# Mutating a minibinder against a Lactobacillus RelE/StbE toxin

The surface covered by this binder ran from the target's N-terminal strand across its neighboring helices, where hydrophobic side chains lay beside an aspartate and a row of lysines. The target was a Lactobacillus mRNA interferase toxin of the RelE/StbE family, part of a type II toxin-antitoxin system.

Target sequence: MRIKFTPLYKKSLKKLKKKHYNLQLLDECVTAIVTRDKKLLKKHKAHKLTNYYELHIQNDWLLEYTFDKNTGELILILIDTGNHDDLKRKKY

Starting binder, 90 residues: SVEKFLSKFRELIDLAEKGGDLEVIMVAAHNAALMILGSQDTEEADDLKEEIERMFEDFTPANPGGKMDPKESKDFLEKVLDKIEKLLNQ

The predicted pose of the binder on its target:
Amino acid sequence: MRIKFTPLYKKSLKKLKKKHYNLQLLDECVTAIVTRDKKLLKKHKAHKLTNYYELHIQNDWLLEYTFDKNTGELILILIDTGNHDDLKRKKY
Amino acid sequence: SVEKFLSKFRELIDLAEKGGDLEVIMVAAHNAALMILGSQDTEEADDLKEEIERMFEDFTPANPGGKMDPKESKDFLEKVLDKIEKLLNQ
């Protein structure tokens, strides 16, 4: 498995750092995805939507991710992260 | 904090040397590097993020079933960490 980050995710990460978000919580969730830790993924309400997966790092802090299977190798793609308003705005 | 991600990166290097799962280790190390550099708001950090992304792509086998060597993987991750630490200490 490899990991990739969208330009949108990289931009959102800078924004969250400036807002002093606890990035250790984000890392815990990414690690749970990579290691397929079902208990932590359930705790964080990880679920599949139509085109991507979403989990709750905290109540108003989401992580959007997907997997690319077209290469014959599984690639984890981190799409975006932020609060509901930030993510809602970008999709419309 | 940056210090916690640096500590995690060092633990991943040790795991690579000791024969841990190199695919998981590379994914976790790449993520930790981005977490460290993503917390920096400088052109130097942005440039290093792009360089490190290319380094991981170049090191990781292009075809499925390609193998990474534990010693080469350790040496690679040490090179990445050295670049990060040099930036943080400037």

The binder's second helix lay across this surface, flanked by its first and third helices. Each variant was made from the best design so far and compared with it. All structures and outcomes were computed by a model, and none was measured in a lab.

## T60->K

Binder T60, in a loop, rested against target R2. With lysine there, the design was far more likely to bind, by the model, and the mutation was kept.

K60 only grazed R2, but binder F59 gained a backbone hydrogen bond to it. The third helix lost its salt bridges to target K10 and K14, along with a like-charge pairing between binder K49 and target K14. The gain may have come from a better-seated loop, since the lysine itself made little contact.

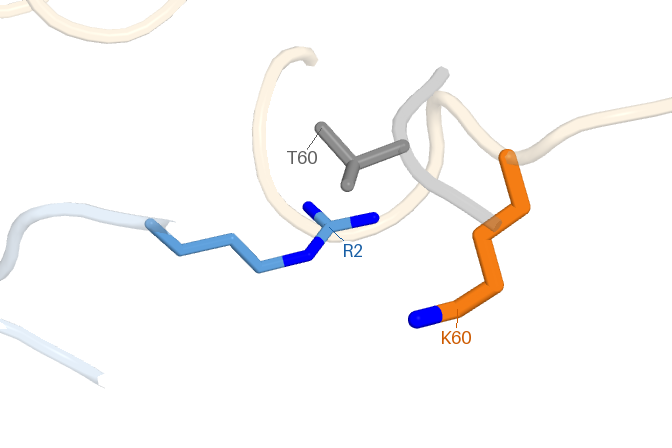
T60->K beside target R2, with the old side chain in gray, the new one in orange and the target in blue. These views use one predicted model apiece and draw its polar contacts as dashes; the text goes by what most predictions agree on, which may be fewer bonds.

## E23->Q + K60->Y

In the second helix, binder E23 hydrogen-bonded to the backbone of target M1, while loop residue K60 brushed target R2. Replacing both was computed to be strongly unfavorable.

Q23 kept the hydrogen bond, Y60 lay against R2, and binder D46 regained its salt bridge to target K14. However, the backbone bond from binder F59 to R2 disappeared. That loss again suggested that loop placement mattered, though neither mutation was tested alone.

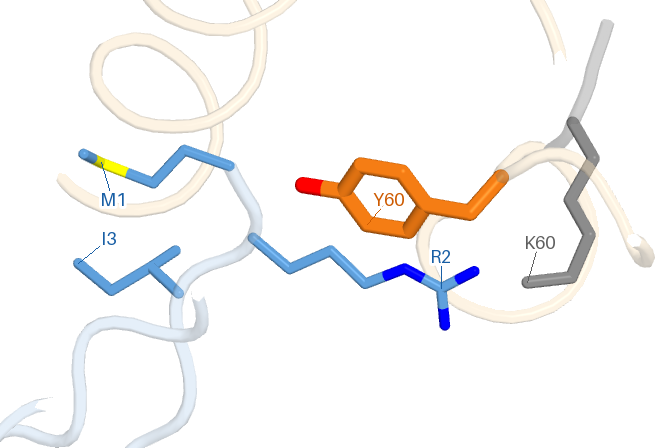
K60->Y with target M1, R2 and I3.

## F5->Y + M35->Y

Binder F5, in the first helix, contacted target L23, Q24 and D27, and binder M35, in the second, sat against target L13, L23 and L26. The double tyrosine variant underperformed badly in silico.

The model could not place it reliably, so its contacts were unknown. A bulky ring with a polar tip may have fitted poorly among the target's leucines, but either mutation could have been responsible.

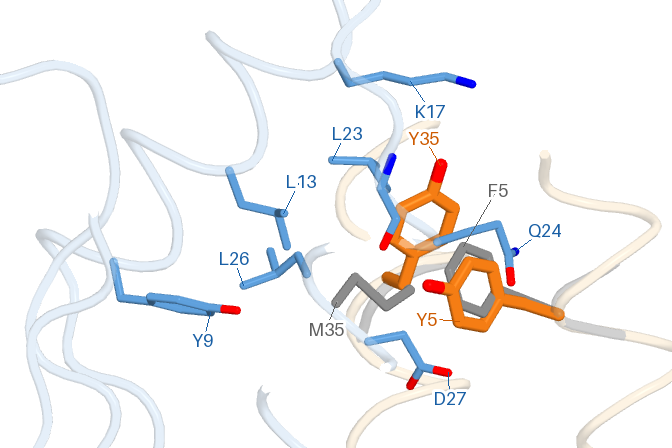
F5->Y + M35->Y laid onto the earlier design's pose, near target L13, L23, Q24, L26 and D27.

## M35->F

Binder M35, nestled among target L13, L23 and L26, was next changed alone. The phenylalanine variant was predicted to bind more weakly.

F35 retained those leucine contacts, reached target D27 and made a backbone hydrogen bond to target K17. The added contacts did not explain the decline. Possibly a rigid ring suited this spot less well than a flexible aliphatic chain.

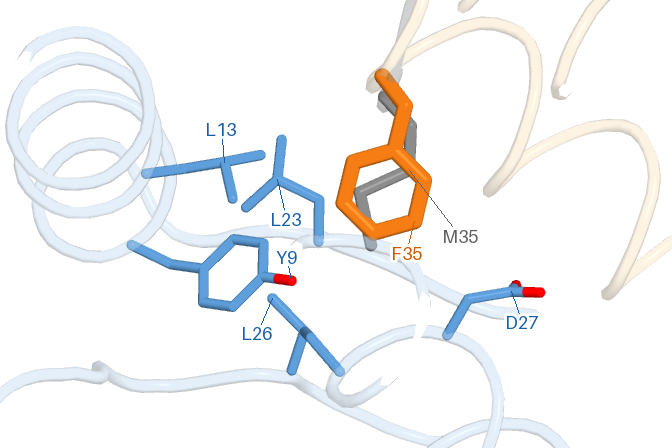
M35->F among target Y9, L13, L23, L26 and D27.

## L34->V + D41->Y

Binder L34, in the second helix, lay against target F5, Y9 and L13, and D41, in the following loop, formed a salt bridge with target K14. By the model, this variant was much less likely to bind.

The shorter V34 reached only target F5. Y41 leaned on target K14 and K18 and hydrogen-bonded to the K14 backbone, but offered no charge. Thinner hydrophobic packing and the missing acid were both plausible causes.

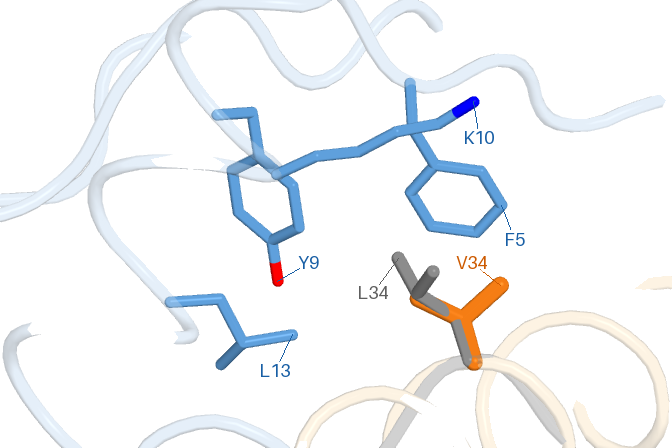
L34->V with target F5, Y9, K10 and L13.

## D41->Q

Binder D41, the salt-bridge partner of target K14, became a neutral glutamine. The change was computed to be unfavorable.

Q41 made only glancing contact with target K14 and K18. This single mutation suggested that a negative charge was useful beside those lysines.

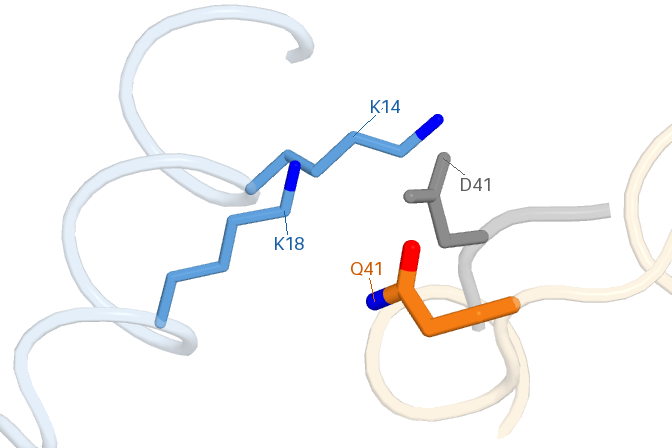
D41->Q near target K14 and K18.

## M35->L + E57->D

Binder M35 contacted target L13, L23 and L26, whereas E57, in the third helix, scarcely reached target R2 and K4. This pair of mutations outperformed the best design so far in silico, and both were carried forward with K60.

L35 settled against target L13 and D27. D57 formed a salt bridge with target K4 and a backbone hydrogen bond to target R2. The shorter acid may have engaged the strand better, and leucine may have suited the hydrophobic patch, but their contributions could not be separated.

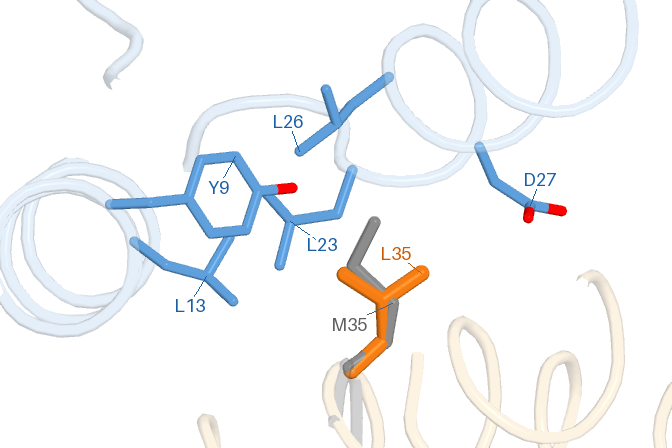
M35->L among target Y9, L13, L23, L26 and D27.

## K4->N

The binder's own K4, in the first helix, lay against target Q24. Asparagine left predicted binding about the same and was not kept.

N4 hardly reached Q24, which suggested that this contact contributed little.

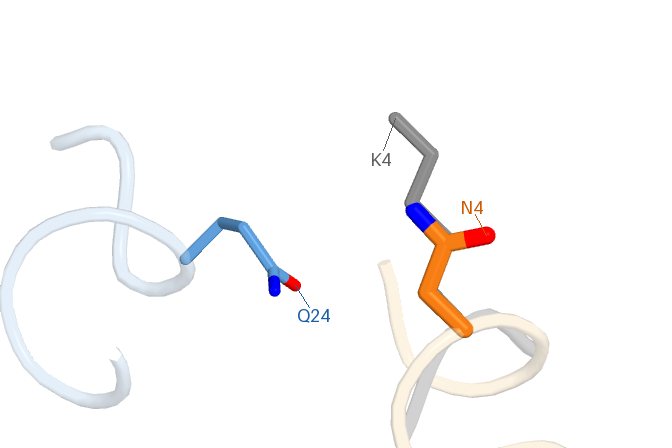
Binder K4->N beside target Q24.

## L35->Y + D57->H

Binder L35 touched target L13 and D27, while D57 bonded to target R2 and K4. With tyrosine and histidine in their places, the design was predicted to bind far more weakly.

No dependable arrangement of the complex emerged. Losing the acid may have hurt, and every aromatic residue tried at position 35 had accompanied a decline, although tyrosine was never tested alone.

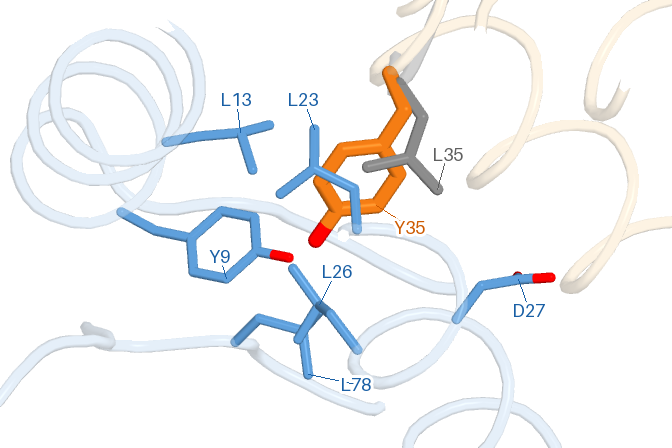
L35->Y laid onto the earlier design's pose, near target Y9, L13, L23, L26, D27 and L78.

## G38->T

Binder G38, late in the second helix, made only faint contact with target K14. Threonine was computed to be favorable and joined K60, L35 and D57 in the best design so far.

T38 pressed against target L13 and K14, while binder S39 lost its contact with target K17. The new side chain probably filled space that glycine had left empty, extending the packing along the helix.

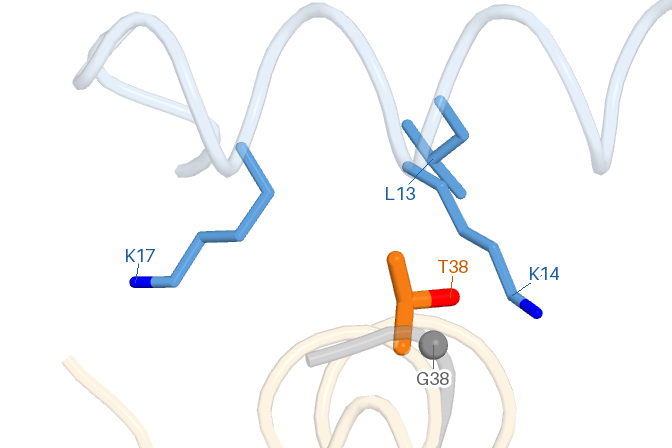
G38->T with target L13, K14 and K17.

## A32->T

Although it belonged to the second helix, binder A32 had no consistent contact with the target. The threonine variant was about as likely to bind, by the model, so alanine stayed.

T32 merely skimmed target D27, apparently too lightly to matter.

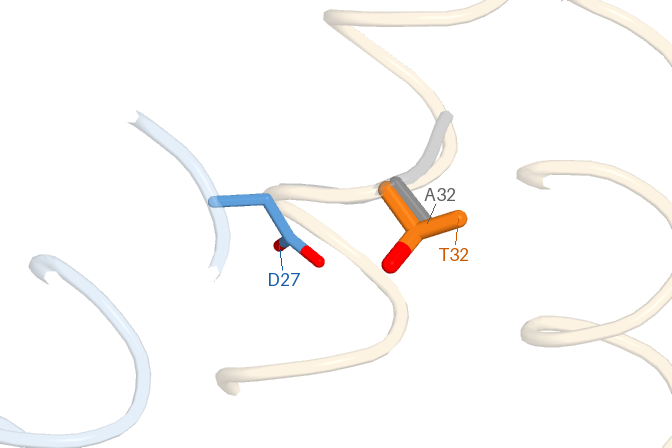
A32->T near target D27.

## S7->N

Binder S7, in the first helix, had no regular partner on the target. In silico, asparagine performed about equally well, and it was not adopted.

N7 found no partner either, as expected for a position outside the interface.

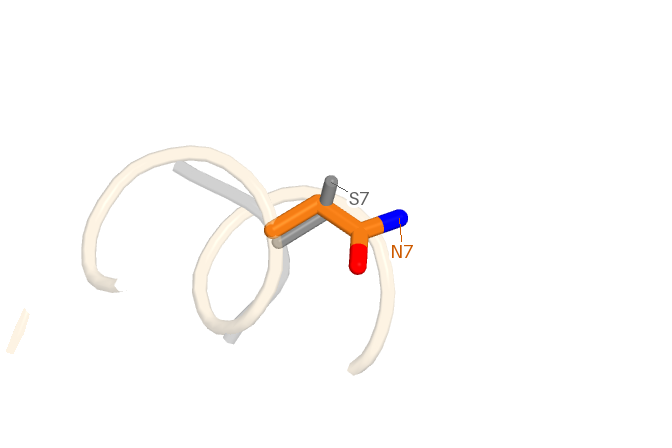
S7->N, with no target residue close enough to be drawn.

## D41->E + F59->W

Of these two binder loop residues, D41 now formed its salt bridge with target K18, and F59 made a backbone hydrogen bond to target R2. The combination was computed to be roughly neutral and was set aside.

E41 only brushed target K17 and K18, and W59 preserved the backbone bond. Binder L34 gained contact with target K10, while D57 lost its salt bridge to target K4. Unlike glutamine, glutamate may have retained a general attraction to the lysines, though offsetting effects were also possible.

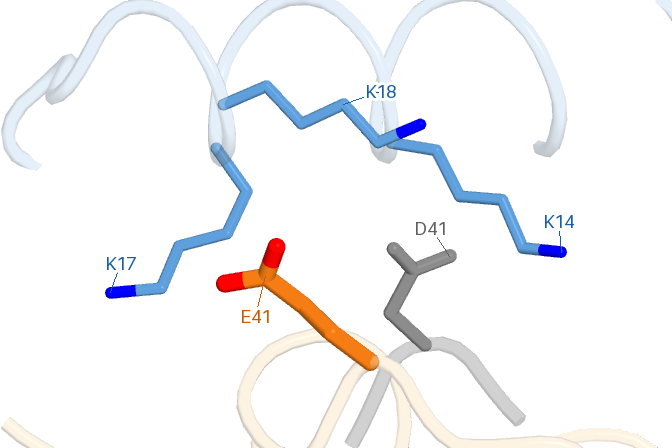
D41->E near target K14, K17 and K18.

## L34->W

Binder L34, in contact with target F5, Y9 and L13, was enlarged to tryptophan. Predicted binding hardly changed, and leucine was retained.

W34 lay against target F5 and K10. Binder N31 picked up target I3 and binder L35 picked up target L26, but the salt bridge from D41 to target K18 was lost. These gains and losses may have balanced out.

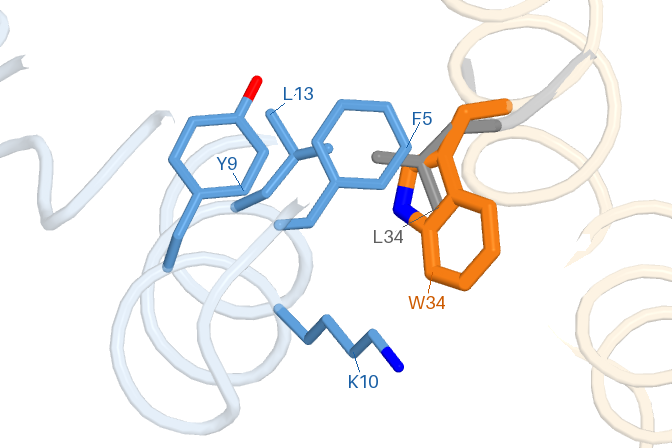
L34->W with target F5, Y9, K10 and L13.

## F56->Y

Binder F56, in the third helix, made a backbone hydrogen bond to target R2. By the model, tyrosine left the likelihood of binding much the same, and it was not carried forward.

Y56 made the same bond, which presumably did not depend on the ring's added hydroxyl.

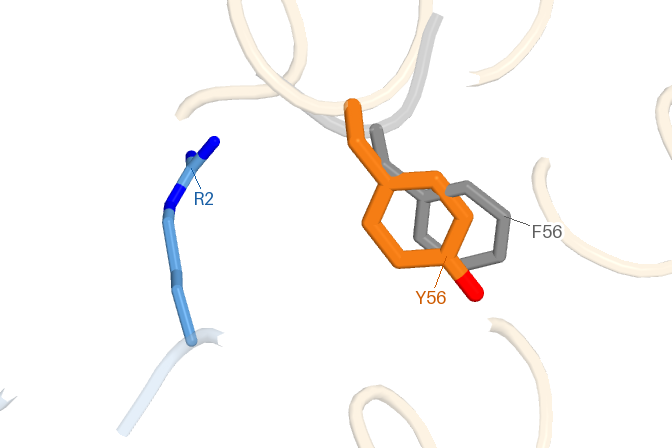
F56->Y beside target R2.

## K8->Q + N31->Q

In the first helix, binder K8 lay against target D27, formed a salt bridge with it and hydrogen-bonded to target T31. In the second, N31 hydrogen-bonded to D27 and touched target V30. The double glutamine variant underperformed in silico.

Q31 kept its predecessor's interactions and added packing against D27, whereas Q8 retained only a faint contact with that aspartate. Losing the lysine's bonds seemed the likelier cause, but no variant isolated it.

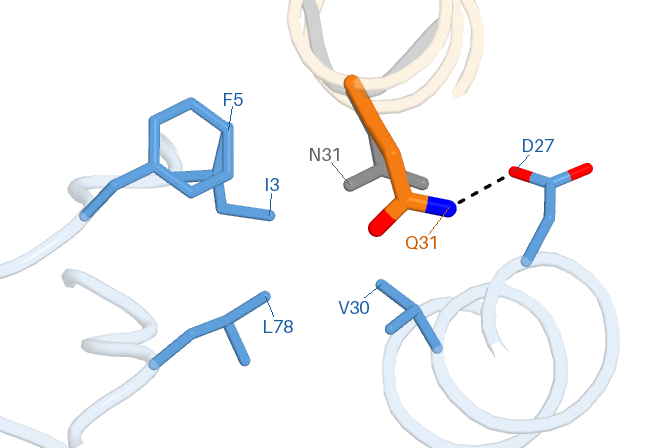
N31->Q with target I3, F5, D27, V30 and L78.

## The final design: T60->K + M35->L + E57->D + G38->T

The best design overall carried these four mutations. It was predicted to bind far more tightly than the start, and its interface was modelled with confidence.

Final sequence: SVEKFLSKFRELIDLAEKGGDLEVIMVAAHNAALLILTSQDTEEADDLKEEIERMFDDFKPANPGGKMDPKESKDFLEKVLDKIEKLLNQ

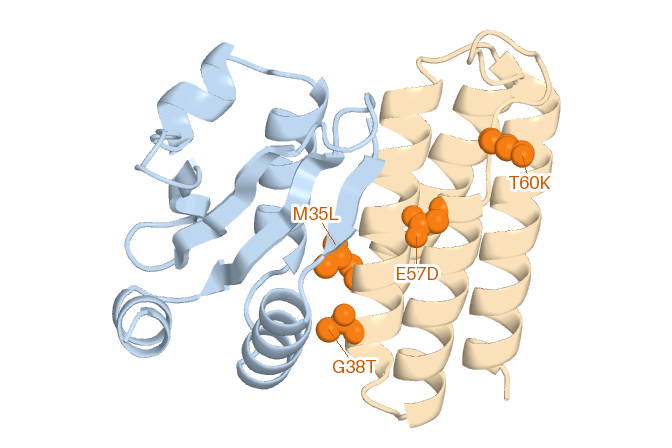
The whole final complex, with the target in pale blue, the binder in pale orange and the side chains that differ from the start as orange spheres.

## What this target wanted from a binder

The predictions favored a largely hydrophobic face on the second helix. Binder V24, V27 and H30 together covered the target's N-terminal strand and V34, while L34, L35 and T38 gathered around target L13. Position 35 did best with an aliphatic chain, and position 38 preferred threonine to glycine. Position 34 accepted leucine or tryptophan.

Around that center, the favored design offered complementary charges. Binder K8, supported by the hydrogen bond from N31, met target D27. Acids faced the target's lysines: binder D41 paired with K18, D46 with K14, E50 and E53 with K10, and D57 with K4. Binder positions 56 and 59 held target R2 through backbone hydrogen bonds that survived aromatic swaps, and lysine was the best residue tried at nearby position 60.

The predictions argued against an aromatic ring at binder position 35 and against removing the charge at 41. On the weaker evidence of paired mutations, they also discouraged shrinking L34, putting tyrosine at 60, and giving up the charges of K8 or D57.